# Reading an antibody interface, round by round

The target is a DNA-binding protein from Thiomicrospira, or possibly one domain of it: MAKPPICKIDQALGKRIQLRRKELGCSAEKLSESIGVSQQQFSRYERGNSKLTASQLINIAHATDTPIGWFSLDIPPDKPFSLIAENNNQYQSFASRELFSRIEQVWPSLSIDQQRAVISVIDAFKLK

The starting binder is an antibody Fv: VH: EVQLVQSGAEVKKPGESLKISCKGSGYTFDDFSIHWVRQAPGQRLEWMGSIDNLFNTPAYNQKFKDRFVFSLDTSVSTAYLQISSLKAEDTAVYYCARIVAPRSFYWGQGTTVTVSS VL: DIQMTQSPSSVSASVGDRVTITCSASQGISSLLNWYQQKPGKAPKLLIYHVNKLASGVPSRFSGSGSGTDFTLTISSLQPEDFATYYCQYIGYYAWTFGGGTKLEIK

Folding the sequences together gives this model.
């Protein structure tokens, strides 16, 4: 199964990861070690030249003590200038569709513990 | 050091138009998400919407979907808010704001707009 | 369509007092909630980000707490420079929502 192509969402996520890391005064070397990737691969994530997995994004959020929703702030909806979204599985922004596609592609390959971690993050956004 | 510098105060009559500028400086790598916030005299802060240069798609609070236009000129690191067909209720201070990182929020100094006949 | 309700709308207090300001969301929200201080004629200044984390240079007498729908800003020992208006802000999803503000005045 081929991965989706690199897109503007990957660039936005990578940029926000870099900005938070720099705000914390954390080196790319240190953060890449804490999430188990080479510094070279981490640099690709920050530039948006490689796609993050859901588990890697969760690990970055934990390592930086940052709510995961921070990294996707201000990604614009693909609906016409309405900020109100119906609670409907049929109705998705282009940004939401891209993020869901990433989850969909990797979900079968995640362990049950990794799947539970993803659900825990989703539950945190719903605020329980 | 990051700064957002807005254009000066405006006194206008109903029916006129104006364009507020918000020039960014002091940063070497940009995420150009600029938010606009209005504060009428004695009132709360009110989010109007945002625009960014990566997606180049403005998002408007539904209250401000008419008469208010956001734009960017990335060549001079400047965001604009254009207001047409001004009304007395548009009298307010208009702020631009940018989030660079969770604790790196930057606000312009505000542009006072007075609309009176 | 989330609304943030702040209370009280104003409070009169003395230097040294402990002051608590609350912010309630119309539905459960994430921890992307901030607190601002605004003095007359000035832009808002970030005090607390993500519920309970102090912004740079903010004195430790400021603290934040809460989750779900109810959030609190506390000033443990009020100082003369703390008399201002305080706003909560939720930045989740793709829109910003501000509370109505709480004006803190000297008694």
């Amino acid at each position: 199964m081929a991965k989706p192509p690199i897109c503007k969402i990957d660039q936005a996520l990578g940029k926000r990861i870099q900005l938070r890391r720099k705000e914390l005064g954390c080196s790319a070397e240190k953060l890449s070690e804490s999430i188990g990737v080479s510094q070279q691969q981490f640099s690709r994530y920050e530039r948006g030249n490689s796609k993050l997995t859901a588990s890697q994004l969760i690990n970055i959020a934990h390592a930086t003590d940052t709510p995961i929703g921070w990294f996707s702030l201000d990604i614009p909806p693909d609906k016409p200038f309405s900020l109100i979204a119906e609670n409907n599985n049929q109705y998705q922004s282009f940004a939401s569709r891209e993020l869901f596609s990433r989850i969909e592609q990797v979900w079968p390959s995640l362990s049950i513990d990794q799947q539970r971690a993803v659900i825990s993050v989703i539950d945190a956004f719903k605020l329980k | 050091e990051v700064q957002l510098v807005q254009s000066g105060a405006e006194v206008k009559k109903p029916g006129e138009s104006l364009k507020i500028s918000c020039k960014g400086s002091g940063y070497t790598f940009d995420d150009f998400s600029i938010h606009w916030v209005r504060q009428a005299p004695g009132q709360r802060l009110e989010w109007m919407g945002s625009i960014d240069n990566l997606f180049n798609t403005p998002a408007y609070n539904q209250k401000f979907k008419d008469r208010f236009v956001f734009s960017l000129d990335t060549s001079v690191s400047t965001a604009y808010l254009q207001i047409s067909s001004l009304k007395a209720e548009d009298t307010a201070v208009y702020y631009c704001a940018r989030i660079v990182a969770p604790r790196s929020f930057y606000w312009g100094q505000g542009t006072t707009v007075t609309v009176s006949s | 369509d989330i609304q943030m309700t702040q209370s009280p709308s104003s409070v009169s207090a003395s230097v040294g007092d402990r002051v608590t300001i609350t912010c309630s969301a119309s539905q459960g929200i994430s921890s992307l909630l901030n607190w601002y201080q605004q003095k007359p004629g000035k832009a808002p200044k970030l005090l607390i980000y993500h519920v309970n984390k102090l912004a740079s240079g903010v004195p430790s007498r400021f603290s934040g707490s809460g989750s779900g729908t109810d959030f609190t800003l506390t000033i443990s020992s009020l100082q003369p420079e703390d008399f201002a208006t305080y706003y909560c802000q939720y930045i989740g999803y793709y829109a910003w929502t501000f509370g109505g503000g709480t004006k803190l005045e000297i008694k």

Numbering is sequential along each chain. Binder residues carry VH or VL, and unprefixed residues are the target's. The site joins a helical face, from Lys8 to Glu23, with a mostly looped stretch around Trp70 and Asp74. All structures and effects on binding described here come from a prediction model, not from laboratory tests.

## 1. VH Asp30Leu and VH Phe55Leu

VH Asp30 has no stable partner, while VH Phe55 rests against Lys8, Ala12, Ile75 and Pro76. What happens when both become leucine?

The variant is predicted to bind far worse, and the starting design stays. It cannot be placed reliably, but leucine may fill too little of the ring's space. Either change could be responsible.

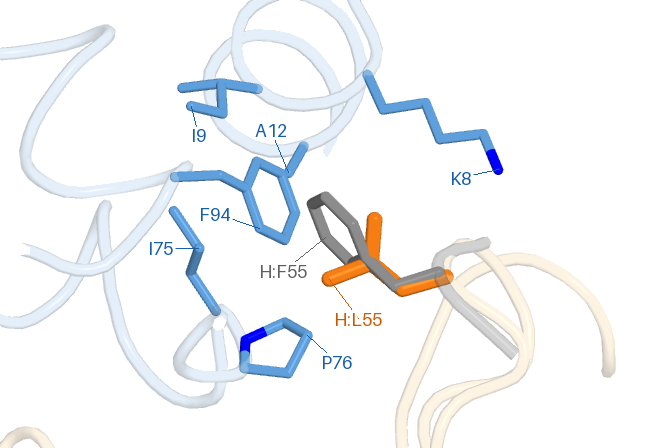
VH Phe55Leu near Lys8, Ala12, Ile75 and Pro76, with the old side chain gray, the new orange and target residues blue. In every panel, a dashed line is a polar contact in that particular model; a bond that most other predictions lack is treated as absent in the text.

## 2. VH Ser33Pro

VH Ser33 hydrogen-bonds to Asp74. How does proline fare there?

It is predicted to bind about as well, and is not kept. Proline lies against Asp74 in a shifted pose. New backbone hydrogen bonds to Arg16 may offset those lost from serine here and between VH Ser104 and Glu23.

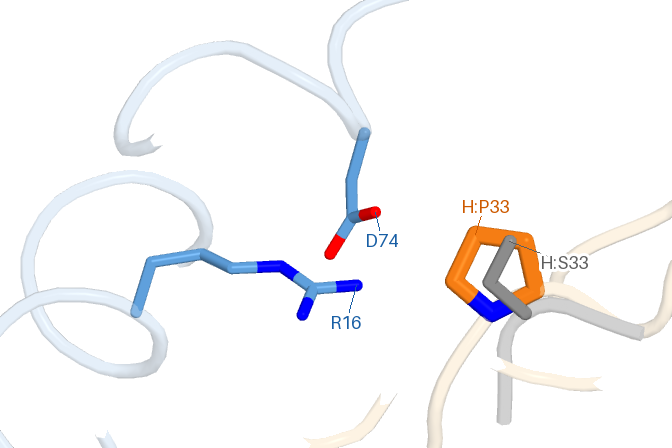
VH Ser33Pro with Arg16 and Asp74.

## 3. VH Ile99Val and VL Ile91Leu

VH Ile99 touches Trp70, and VL Ile91 touches Leu73. What comes of shortening the first and reshaping the second?

This pair is predicted to bind better and becomes the running best. Both residues keep their partners, while VL Tyr93 reaches Ser72. The shifted pose may fit more snugly, though neither change can be credited alone.

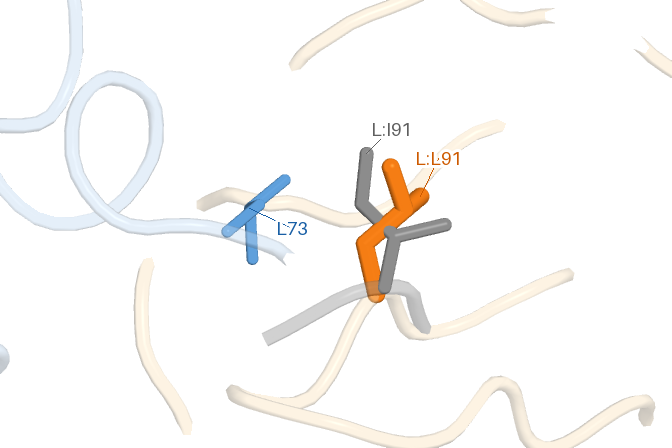
VL Ile91Leu beside Leu73.

## 4. VH Val100Gly and VL Leu91Ile

VH Val100 leans on Leu19, and VL Leu91 on Leu73. What if the first loses its side chain and the second returns to isoleucine?

Predicted to bind better, this design takes over. The glycine backbone hydrogen-bonds to Arg16, VL Ile91 still meets Leu73, and VH Asp31 gains a salt bridge to Lys15. Less bulk may let the loop settle, outweighing the lost bond from VH His35 to Asp74.

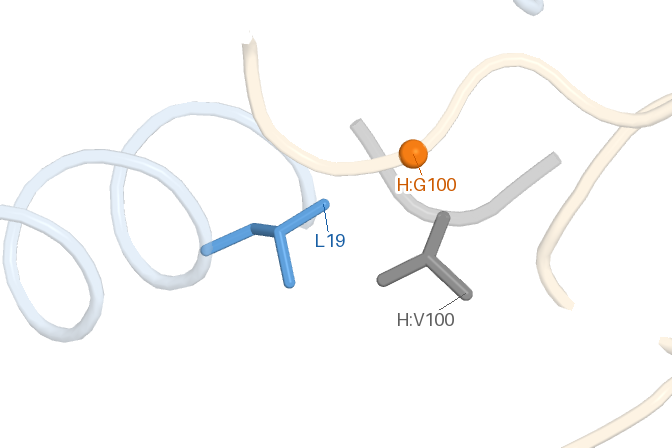
VH Val100Gly beside Leu19.

## 5. VH Leu54Lys and VH Arg103Tyr

VH Leu54 contacts Lys8, Gln11 and Ala12. VH Arg103 hydrogen-bonds to Glu23 but lies near the like charge of Arg20. How do lysine and tyrosine compare?

They are predicted to bind far worse, with no dependable pose, and are dropped. Lysine near Lys8 may be repelled, and tyrosine may disturb the hold on Glu23.

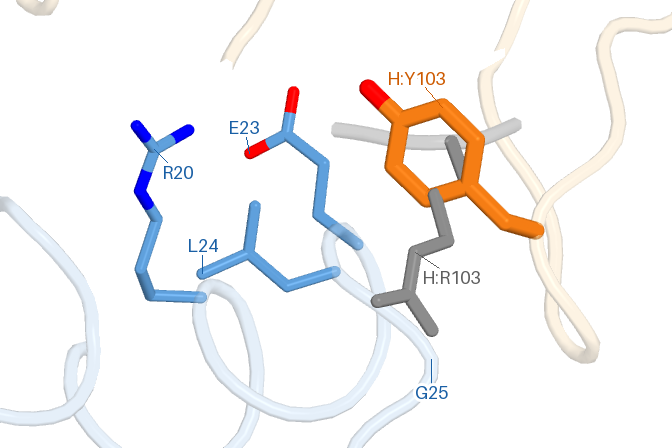
VH Arg103Tyr near Arg20 and Glu23.

## 6. VH Ser33Pro

In the running best, VH Ser33 bonds to Asp74 through both side chain and backbone. What does proline do in this setting?

Now it is predicted to bind better, and is carried forward. Proline sits against Asp74, VH Phe32 meets Lys15, and VL Tyr94 reaches Ile75 and Pro76. The two changes retained since round 2 apparently alter what this rigid residue is worth.

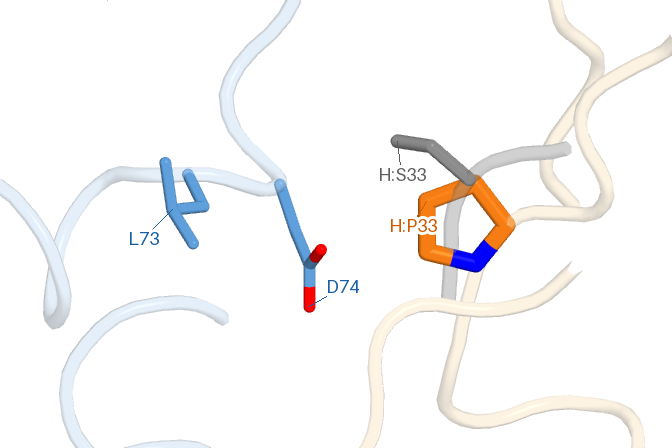
VH Ser33Pro with Leu73 and Asp74.

## 7. VH Val99Ile

VH Val99 touches Arg16 and bonds to it through the backbone. Does restoring isoleucine matter?

Hardly: the design is predicted to bind about equally well, so valine stays. Isoleucine keeps both interactions and also reaches Leu73, suggesting room for either side chain.

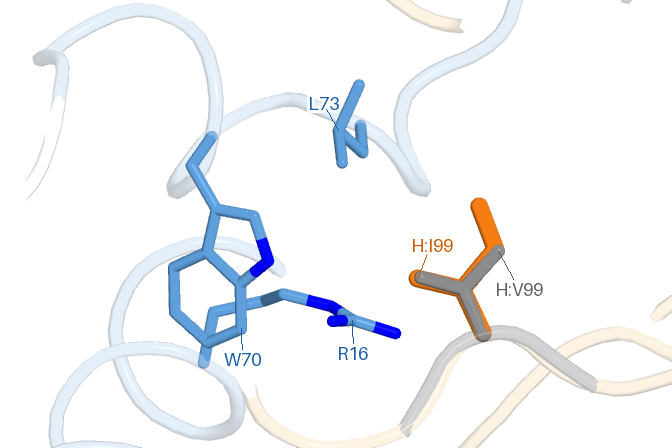
VH Val99Ile among Arg16, Trp70 and Leu73.

## 8. VH Arg103Tyr

VH Arg103 lies along Glu23 and makes a backbone hydrogen bond to it. What does tyrosine do by itself?

Alone, it is predicted to bind far worse and is discarded. No trustworthy pose shows why, though a flexible, positive side chain plausibly suits the acidic Glu23 better than a ring does.

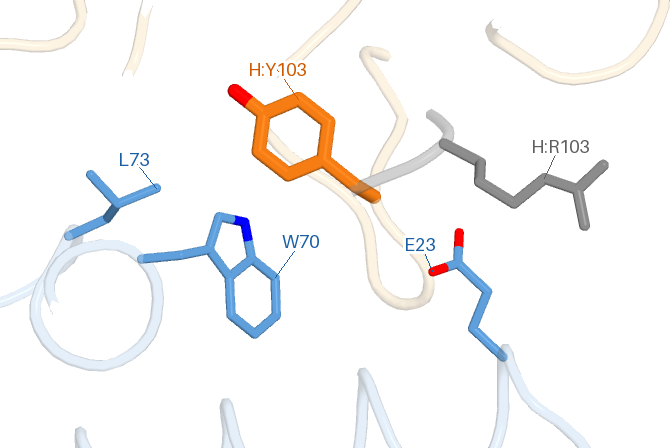
VH Arg103Tyr with Glu23, Trp70 and Leu73.

## 9. VH Gly100Val and VH Ala101Ser

VH Gly100 bonds to Arg16, and VH Ala101 nestles against Leu19 and Glu23. What follows from valine and serine?

The result is predicted to bind far worse, leaving the running best unchanged. Valine keeps the Arg16 bond and serine bonds to Glu23, but VH Arg103 loses its backbone bond there. Added bulk and polarity probably displace the loop.

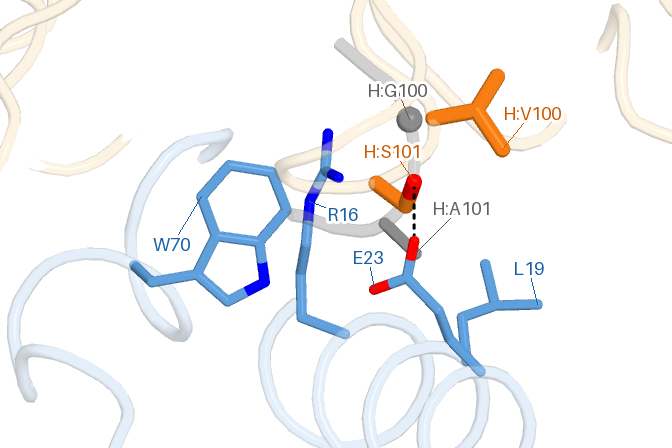
VH Gly100Val and VH Ala101Ser among Arg16, Leu19, Glu23 and Trp70.

## 10. VH Pro102Ile and VL Leu32Gln

VH Pro102 touches Arg20 and Trp70, while VL Leu32 covers Pro67, Gly69 and Trp70. How does this patch take to isoleucine and glutamine?

The pair is predicted to bind worse and is set aside. Isoleucine retains proline's partners and adds Glu23, but glutamine only grazes the surface, and VL Ile91 leaves Leu73. Lost nonpolar packing is a likely cost.

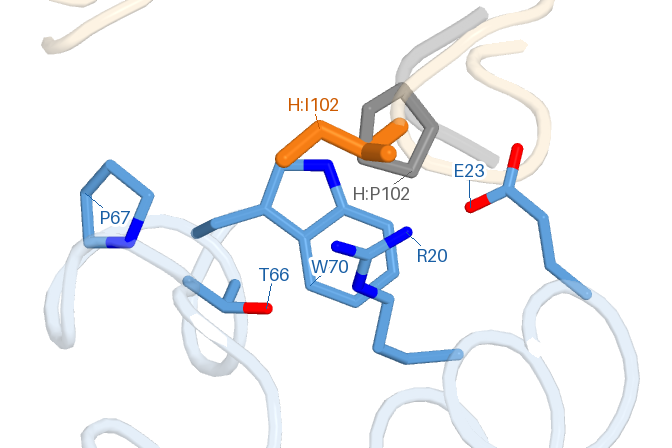
VH Pro102Ile near Arg20, Glu23 and Trp70.

## 11. VH Asp31Tyr and VH Arg98Tyr

VH Asp31 forms a salt bridge with Lys15, whereas VH Arg98 just brushes Leu19. What do two tyrosines bring?

They give a design predicted to bind worse, so neither is kept. VH Tyr31 touches Lys15 without pairing charges, and VH Tyr98 finds no lasting partner. The missing salt bridge may explain the decline.

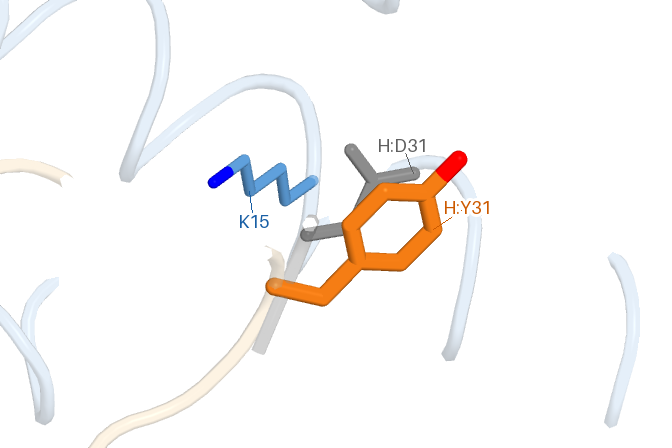
VH Asp31Tyr beside Lys15.

## 12. VH Leu54Tyr and VH Ser104Asn

VH Leu54 fits against Lys8, Gln11 and Ala12, while VH Ser104 scarcely reaches Glu23. What happens when both grow?

The variant is predicted to bind far worse and goes no further. Its placement is uncertain, so crowding of the helix by tyrosine is only a guess, and asparagine may contribute.

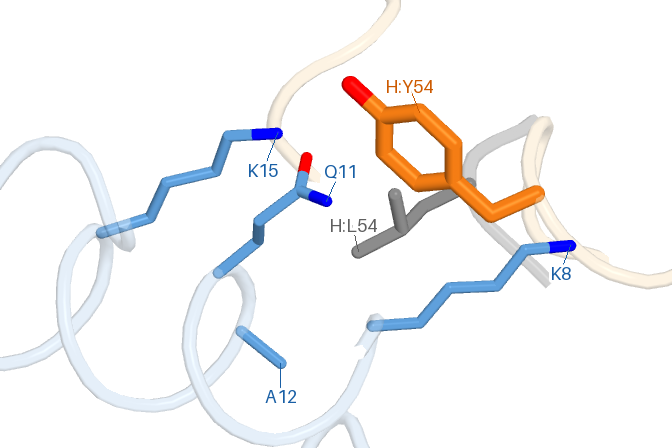
VH Leu54Tyr with Lys8, Gln11, Ala12 and Lys15.

## 13. VH Asp31Ala and VH Phe55Lys

VH Asp31 pairs with Lys15, and VH Phe55 sits among Lys8, Ile9, Ala12, Ile75 and Pro76. Where do alanine and lysine leave the design?

It is predicted to bind far worse, with no credible pose, and the running best stands. Removing a salt bridge and putting charge into a largely nonpolar pocket could both hurt.

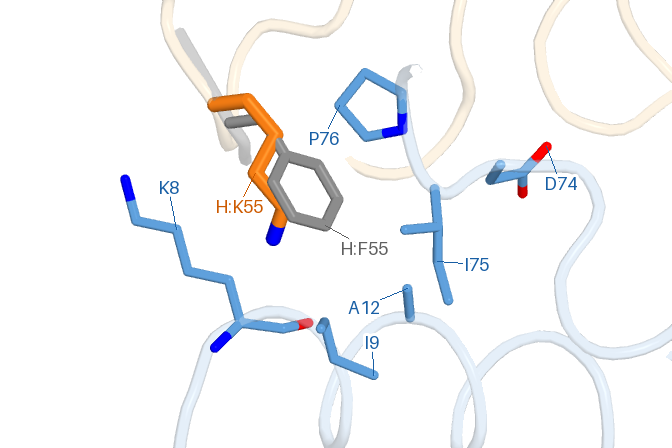
VH Phe55Lys near Lys8, Ile9, Ala12, Ile75 and Pro76.

## 14. VH Pro33Thr and VH Gly100Leu

VH Pro33 rests on Asp74, and the VH Gly100 backbone bonds to Arg16. What do threonine and leucine make of these contacts?

Together they are predicted to bind worse and are not adopted. Threonine hydrogen-bonds to Asp74 and leucine preserves the Arg16 bond, but VH Val99 no longer packs against Arg16, nor VH Ala101 against Leu19. As in round 9, bulk may push the loop aside.

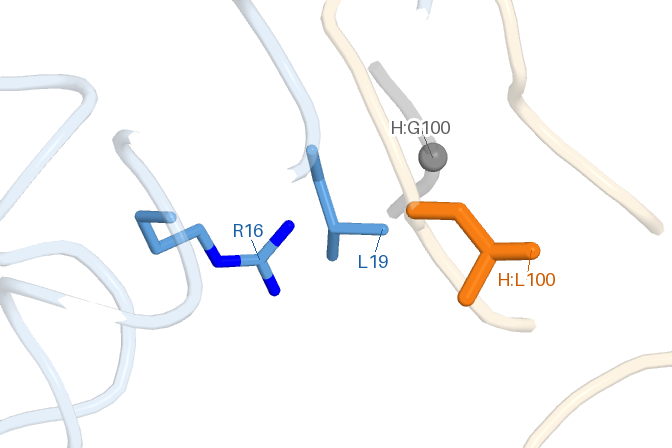
VH Gly100Leu with Arg16 and Leu19.

## What this target wants

The best design comes from round 6. It carries VH Ser33Pro, VH Ile99Val and VH Val100Gly, and is predicted to bind far better than the start, with a confidently modelled interface: VH: EVQLVQSGAEVKKPGESLKISCKGSGYTFDDFPIHWVRQAPGQRLEWMGSIDNLFNTPAYNQKFKDRFVFSLDTSVSTAYLQISSLKAEDTAVYYCARVGAPRSFYWGQGTTVTVSS VL: DIQMTQSPSSVSASVGDRVTITCSASQGISSLLNWYQQKPGKAPKLLIYHVNKLASGVPSRFSGSGSGTDFTLTISSLQPEDFATYYCQYIGYYAWTFGGGTKLEIK

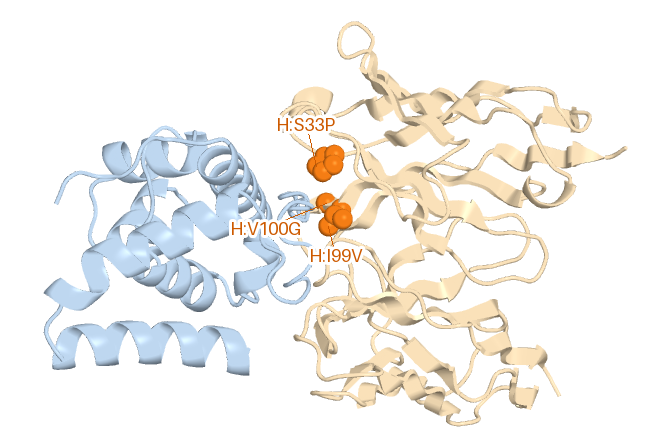
The final complex, with the target pale blue, the binder pale orange and side chains that differ from the start as orange spheres.

The predictions favor nonpolar cover: VH Leu54 on the helix, the VH Phe55 ring between helix and loop, and VL Leu32 with VH Pro102 around Trp70. VL Ile91 and VL Tyr94 extend it to Leu73 and Ile75 through Pro77. Opposite charges pair VH Asp31 with Lys15 and VL Lys53 with Asp65.

Along Arg16 to Glu23, they favor backbone hydrogen bonds and a compact loop: valine or isoleucine at VH 99, then VH Gly100 and VH Ala101, with VH Arg103 retained. Proline at VH 33 helps once that loop is trimmed.

The clearest thing to avoid is tyrosine at VH 103. Paired changes also argue, less directly, against bulk at VH 100, replacing VH Leu54 or VH Phe55, polarity at VL 32, and losing the acid at VH 31.